A tryptophan stands on one of the strands that form this site on a surface-adhesin protein E-like domain-containing protein from an Actinomycetota bacterium. Around it lie tyrosines and other hydrophobic side chains, bordered by loops rich in polar groups.

The target sequence is MVLLLLLVSMNVLAELNKAFESADGFAEWSSVFESVDGNETIYVDFKSIRKIGNNKVELWYLLDFKKTQQSVNYSYLSSVMHDEFDCDKKIIHMLNLSFYSANMRSGEVVWSNSNIKEKPQSIMVGTSTETVFKLACGKK

The starting design, an 83-residue minibinder, is MKEEIKKFIEEFKEALEEHGIDADAFFEIFEEALESDDDDESDYVEALAELFGDVDDDVEVLIVKLKRSIREIKQLLAAEEEQ

Computed backbone of the complex, before any changes:
């Protein structure tokens, strides 16, 4: 009886550990790249990585900046990307782009586009985009 | 690296032409941005805004993709000089 209760408890504990590790700071705010000048840091939400078939993965990740960034109409300190990667062809396709007025996805959403019409694009070797790609696709 | 940048240019040229933008004028701005020691992105973003004309949500995406590519290329070049 005690041994059976321990076995049941171990199964529940293992499931909770998986959920707990997924909810850990690594899964939510994991730094994976910092630019040489220190202005840009990229964070990946590892819990968001999903396979969507045909060697494609999607994820959410964040670019955080020390210096205020300017697009044409907007100023922001962080941006959030929802991207799709083709792991075989090494192609990135943007699905969603959002600008935030403060660091680390805080403050207000200054602008967002969830209907991106731009075509998928090749990923350059040695870039920060390739770093995110390798992590999402599980490549070395 | 040269081949990767060439491929980026060819792909981005297609996107520019789909928006009716003069690719030669664009690449003059792009080349100046890459050669600049100035970290101030506002100068070339303003030049791009003038070239694009009406800036809608689709053009904003193009500018963000360009800004990211310029940062990535500058970082690669900076890493080479530290060796």

The binder lays its fourth helix across the target's strands, with Asp57 against the tryptophan, Trp111, while its first helix follows the target loop around Met124. Each design below is compared with the parent sequence, the best found up to that point. All structures and outcomes are predictions from a structural model, plausible but unverified by experiment.

## Design 1: E72Q

The E72Q variant is predicted to bind about as well as the parent sequence, and it is not kept. Binder Glu72, in helix 4, rests on target Thr127 and hydrogen-bonds to Ser128 and Thr129. Glutamine gives up a bond to the Thr129 backbone but preserves the rest, suggesting that these hydroxyl-bearing partners do not require a negative charge.

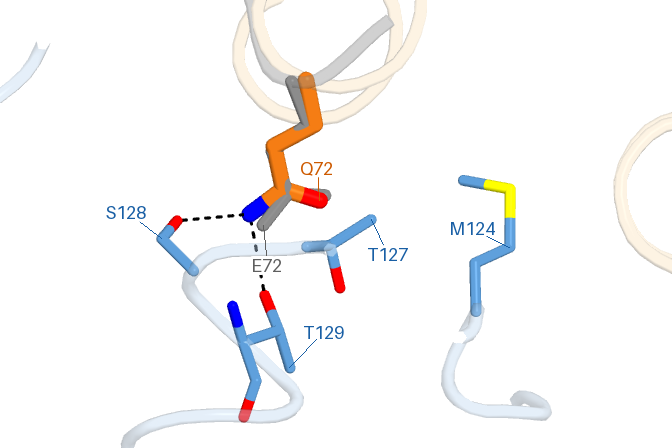
E72Q beside target Thr127, Ser128 and Thr129, with the old side chain gray, the new one orange and target residues blue. Here and below, any dashes link polar atoms that lie close in one sampled model; the discussion ignores those that don't recur across predictions.

## Design 2: E11Q, D57N, K65Q, L76I

Together, E11Q, D57N, K65Q and L76I weaken the predicted association, so the parent sequence stands. In binder helix 1, Gln11 loses the hydrogen bonds that glutamate makes to target Ser122. In helix 4, Asn57 and Gln65 preserve their predecessors' contacts, but Ile76 slips off target Thr127, and the unchanged Glu72 loses its bonds to Thr129. These losses could explain the decline, though no single mutation is isolated.

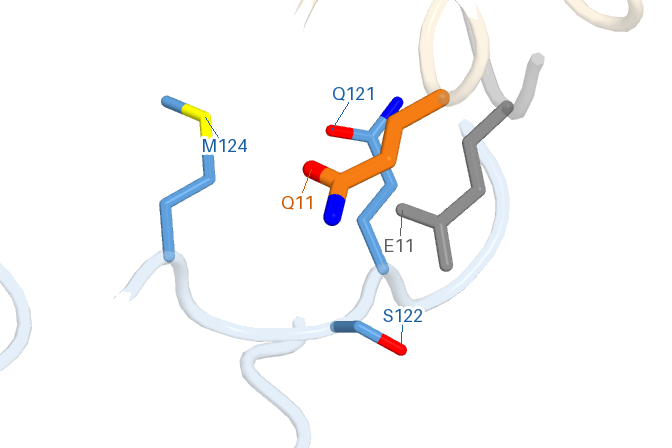
E11Q with target Gln121, Ser122 and Met124.

## Design 3: E72M

E72M probably gives a worse binder in the model and is set aside. Methionine still lies against target Thr127, but its thioether replaces none of the hydrogen bonds to Ser128 and Thr129. Since glutamine is tolerated here, the position appears to need a polar tip more than a charge.

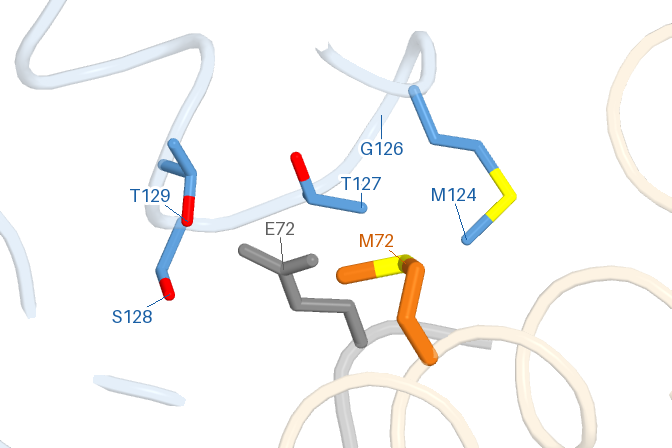
E72M near target Thr127, Ser128 and Thr129.

## Design 4: E18L

Variant E18L behaves in the model as the equal of the parent sequence, which is retained. Binder Glu18, in helix 1, forms a salt bridge with target Lys119, whereas leucine only grazes that residue. The ion pair seems to contribute little, as is common where water competes for both charges.

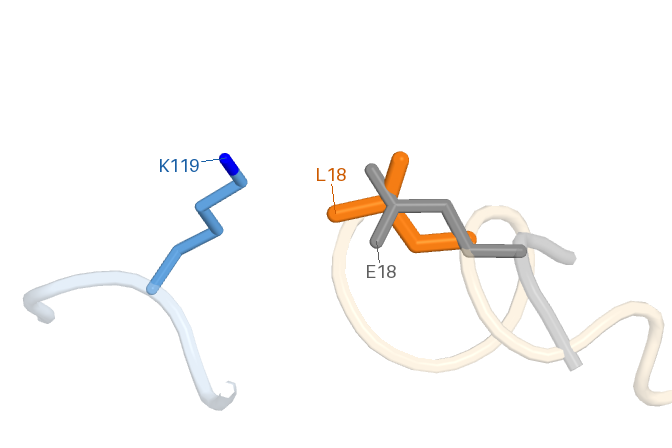
E18L opposite target Lys119.

## Design 5: V64F

The V64F variant is predicted to bind better and becomes the parent sequence. Binder Val64, in helix 4, touches target Leu97 and Phe99. Phenylalanine keeps both and also reaches Leu63, Tyr76, Ser79, Met81 and Met94. The ring probably fills a largely hydrophobic hollow that valine is too short to occupy, outweighing a lost hydrogen bond from binder Glu60 to the target Val72 backbone.

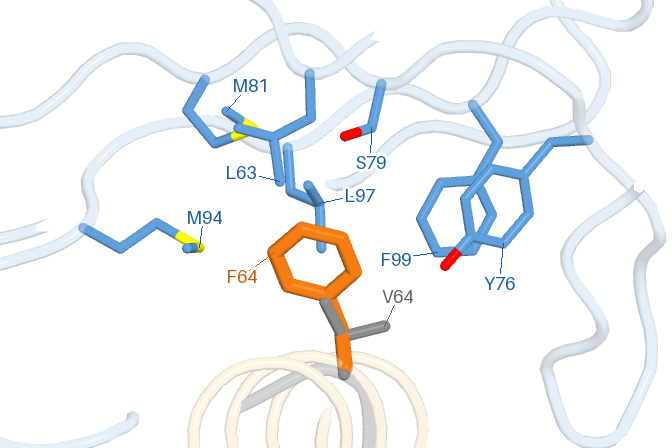
V64F among target Leu63, Tyr76, Ser79, Met81, Met94, Leu97 and Phe99.

## Design 6: D39A

D39A leaves the predicted association unchanged and is not adopted. Asp39, on a binder loop, sits close to the like charge of target Asp37, and in the starting design it also pairs with target Lys67. Alanine makes no lasting contact. Repulsion and attraction may cancel here, or both may be weak.

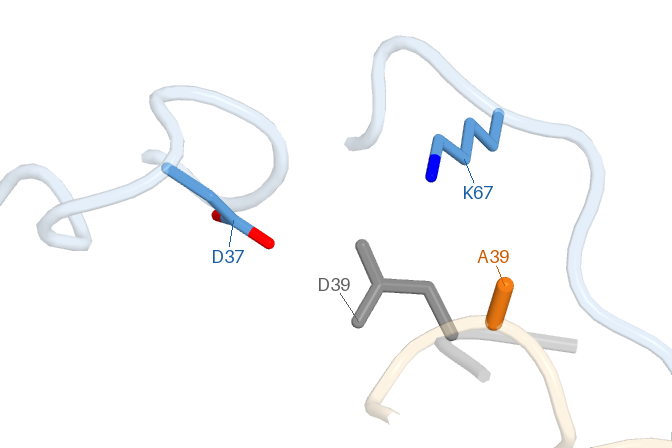
D39A near target Asp37 and Lys67.

## Design 7: V61K, L62H, R68I, E72I

The combination of V61K, L62H, R68I and E72I is predicted to bind far worse and is discarded. The model cannot place this binder reliably, so only the old contacts of these helix 4 residues are informative. Val61 lies against target Trp111, Asn113 and Ile116, and Leu62 just brushes Glu118. Arg68 hydrogen-bonds to target Tyr61 and Thr129, and Glu72 to Ser128 and Thr129. Isoleucine side chains can make none of those bonds, and lysine brings a charge to a partly hydrophobic patch. Any of these changes may contribute.

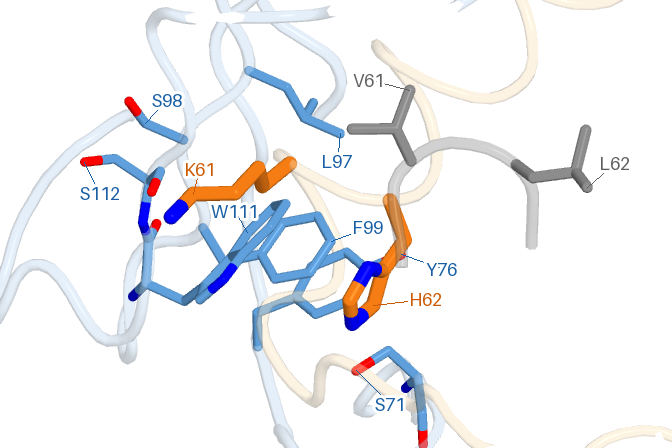
V61K and L62H, laid onto the parent sequence's pose, with target residues including Leu97, Phe99 and Trp111.

## Design 8: K67P

Variant K67P behaves as a compromised binder in the model and is dropped. Binder Lys67 donates a hydrogen bond to the backbone of target Gln70, which proline cannot do. Proline also lacks the amide hydrogen that sustains a helix. A distortion of helix 4 might explain why binder Val61 leaves target Asn113 and Phe64 leaves Met94.

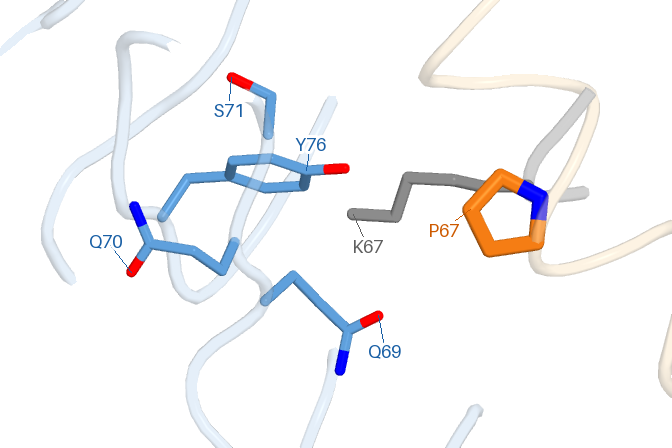
K67P beside target Gln69, Gln70, Ser71 and Tyr76.

## Design 9: F8V

The F8V variant is predicted to bind better and takes over as the parent sequence. In binder helix 1, Phe8 contacts target Met124, while valine contacts both Met124 and Ser122. Binder Lys65 also trades its contact with target Met94 for a hydrogen bond to the Lys119 backbone. The smaller side chain may let the helix settle more comfortably against this loop.

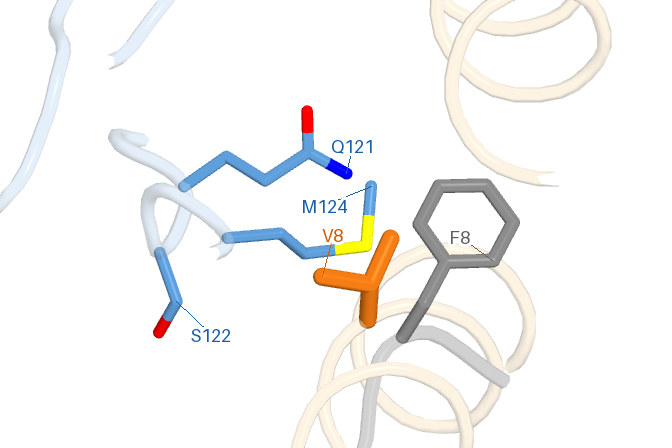
F8V against target Gln121, Ser122 and Met124.

## Design 10: V8A, E18K, E60D, R71N

Introduced together, V8A, E18K, E60D and R71N greatly weaken the predicted association, and none is kept. Binder Ala8 falls short of target Ser122 and Met124, and Lys18 replaces the salt bridge to Lys119 with a like charge. Binder Asp60 still bonds to target Ser71 but exchanges its bonds to Asn73 for one to the Val72 backbone. Binder Asn71 loses both the salt bridge to target Glu40 and the contact with Phe65. The losses are spread widely, and their shares cannot be separated.

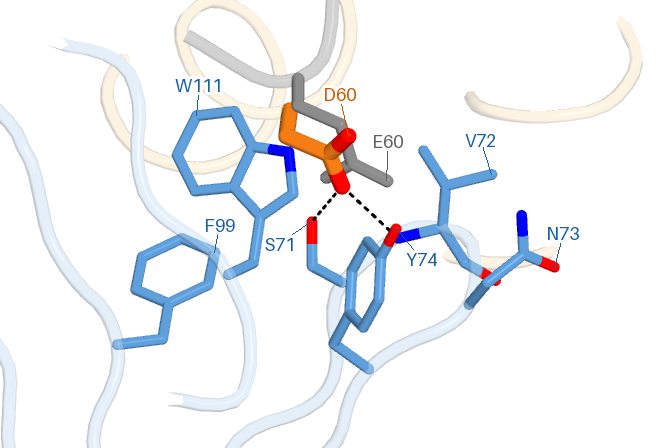
E60D with target Ser71, Val72, Asn73, Tyr74 and Trp111.

## Design 11: K2R

K2R is probably a neutral change in the model, and the parent sequence stays. At the binder's amino terminus, neither lysine nor arginine holds a persistent contact with the target, so exchanging one positive group for another has little to act on.

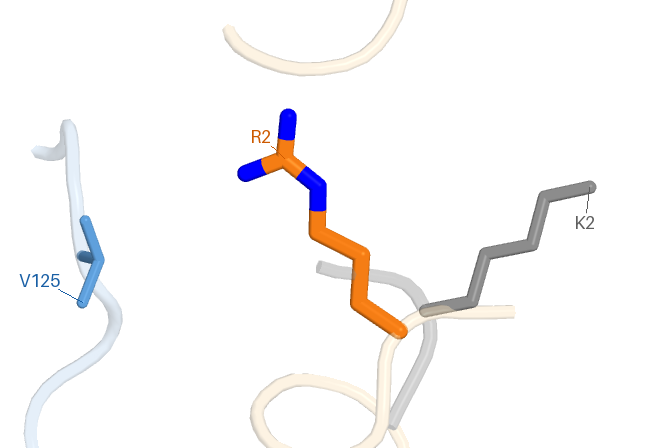
K2R with target Val125.

## Design 12: D40N

Variant D40N is expected to bind like the parent sequence and is passed over. This binder loop position has no regular target partner as either aspartate or asparagine, consistent with its charge mattering little.

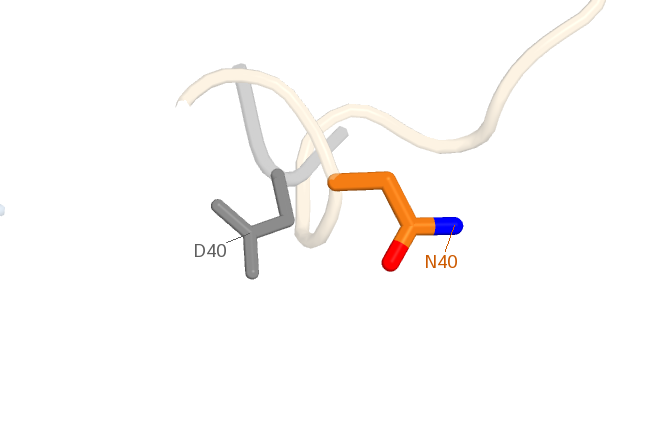
D40N, with no target residue close enough to be drawn.

## Design 13: E4S

The E4S variant is predicted to match the parent sequence in binding and is not carried forward. Binder Glu4, early in helix 1, touches target Val125 and hydrogen-bonds to its backbone. Serine does both and also meets Met124, so a short polar residue apparently suffices.

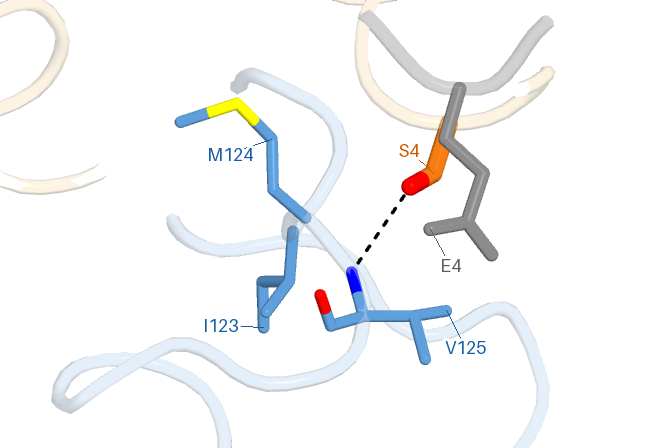
E4S beside target Ile123, Met124 and Val125.

## Design 14: K2R, E4D, K13A, K65R

Jointly, K2R, E4D, K13A and K65R strengthen the predicted association, and all four enter the parent sequence. Binder Arg2 now hydrogen-bonds to the backbone of target Val125. Asp4 keeps its own bond there while shifting its packing from Val125 to Met124. Binder position 13 stays out of contact. In helix 4, Arg65 preserves the bond to the target Lys119 backbone and adds contact with Gln121. Because K2R alone is neutral, the gain presumably comes from the other mutations or from their combination with it.

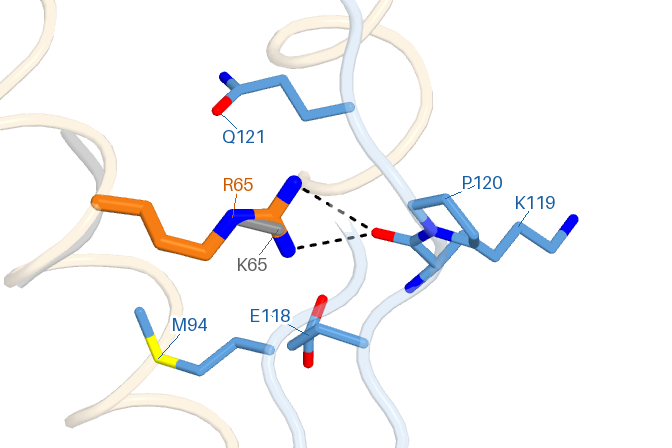
K65R with target Glu118, Lys119, Pro120 and Gln121.

## Design 15: D57W, E60V, F64M, S69W

The design bearing D57W, E60V, F64M and S69W is predicted to bind far worse and is rejected. All four lie in binder helix 4. Trp57 forfeits aspartate's hydrogen bonds to target Trp111 and Asn113, and Val60 forfeits glutamate's bonds to Ser71 and Asn73. Met64 retains target Met81, Leu97 and Phe99 but no longer reaches Tyr76, Ser79 or Met94. Trp69 packs more fully than serine on target Gln121 and Met124. That added contact seems unable to repay the combined losses.

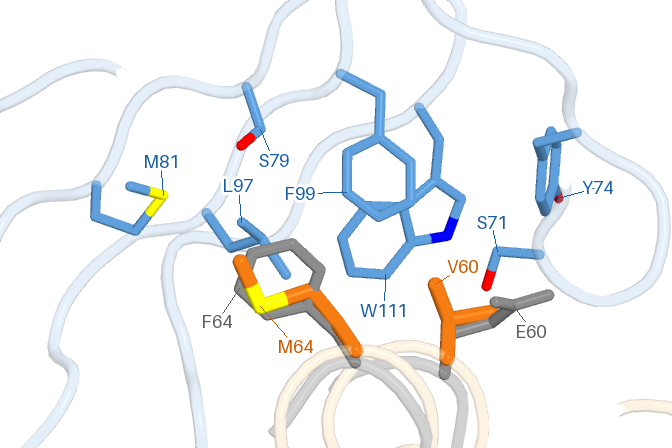
F64M and E60V with target Ser71, Tyr74, Met81, Leu97, Phe99 and Trp111.

## Design 16: D58Q

Variant D58Q behaves in the model as an equivalent binder and is not adopted. Binder Asp58, in helix 4, rests on target Lys117. Glutamine adds contact with Ile116 and hydrogen bonds to the backbones of Asn115 and Lys117. The contacts do not explain why this brings no gain.

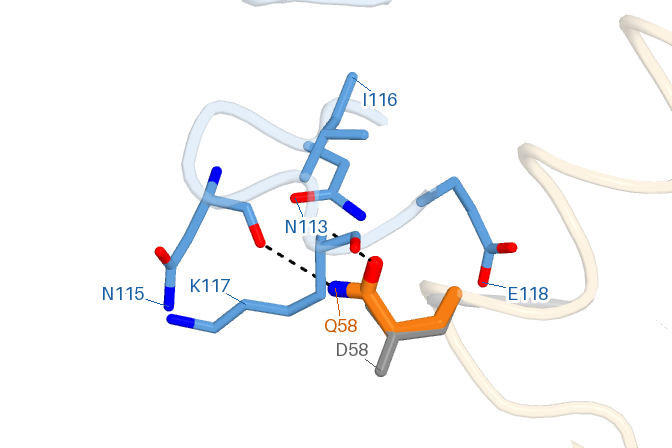
D58Q beside target Asn115, Ile116 and Lys117.

## What the target favors

The best design carries K2R, E4D, F8V, K13A, V64F and K65R, and is predicted to bind far better than the starting design, with a confidently modelled interface.

Its sequence is MREDIKKVIEEFAEALEEHGIDADAFFEIFEEALESDDDDESDYVEALAELFGDVDDDVEVLIFRLKRSIREIKQLLAAEEEQ

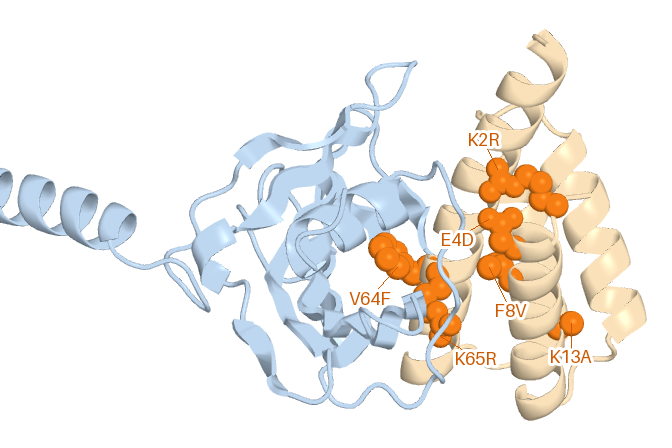
The final complex, with the target pale blue, the binder pale orange and the side chains that differ from the start as orange spheres.

The predictions favor matching side-chain size to each part of the site. Binder position 64 does better with an aromatic ring than with valine in the hollow around target Met81, Leu97 and Phe99. Position 8 shows the reverse preference against target Ser122 and Met124.

They also favor polar partners around that hollow. Binder position 72 accepts glutamate or glutamine opposite target Ser128 and Thr129. The best design keeps Asp57 at target Trp111, Glu60 at Ser71 and Asn73, Arg68 at Tyr61 and Thr129, Arg71 at Glu40, and Glu11 at Ser122. It also places Arg65 at the target Lys119 backbone. Evidence for these residues comes only from combined mutations, so their individual worth is uncertain.

Binder positions 2, 4, 18, 39, 40 and 58 tolerate the single mutations tried. The predictions argue against proline within helix 4 and against trading its hydrogen-bonding side chains for hydrophobic ones.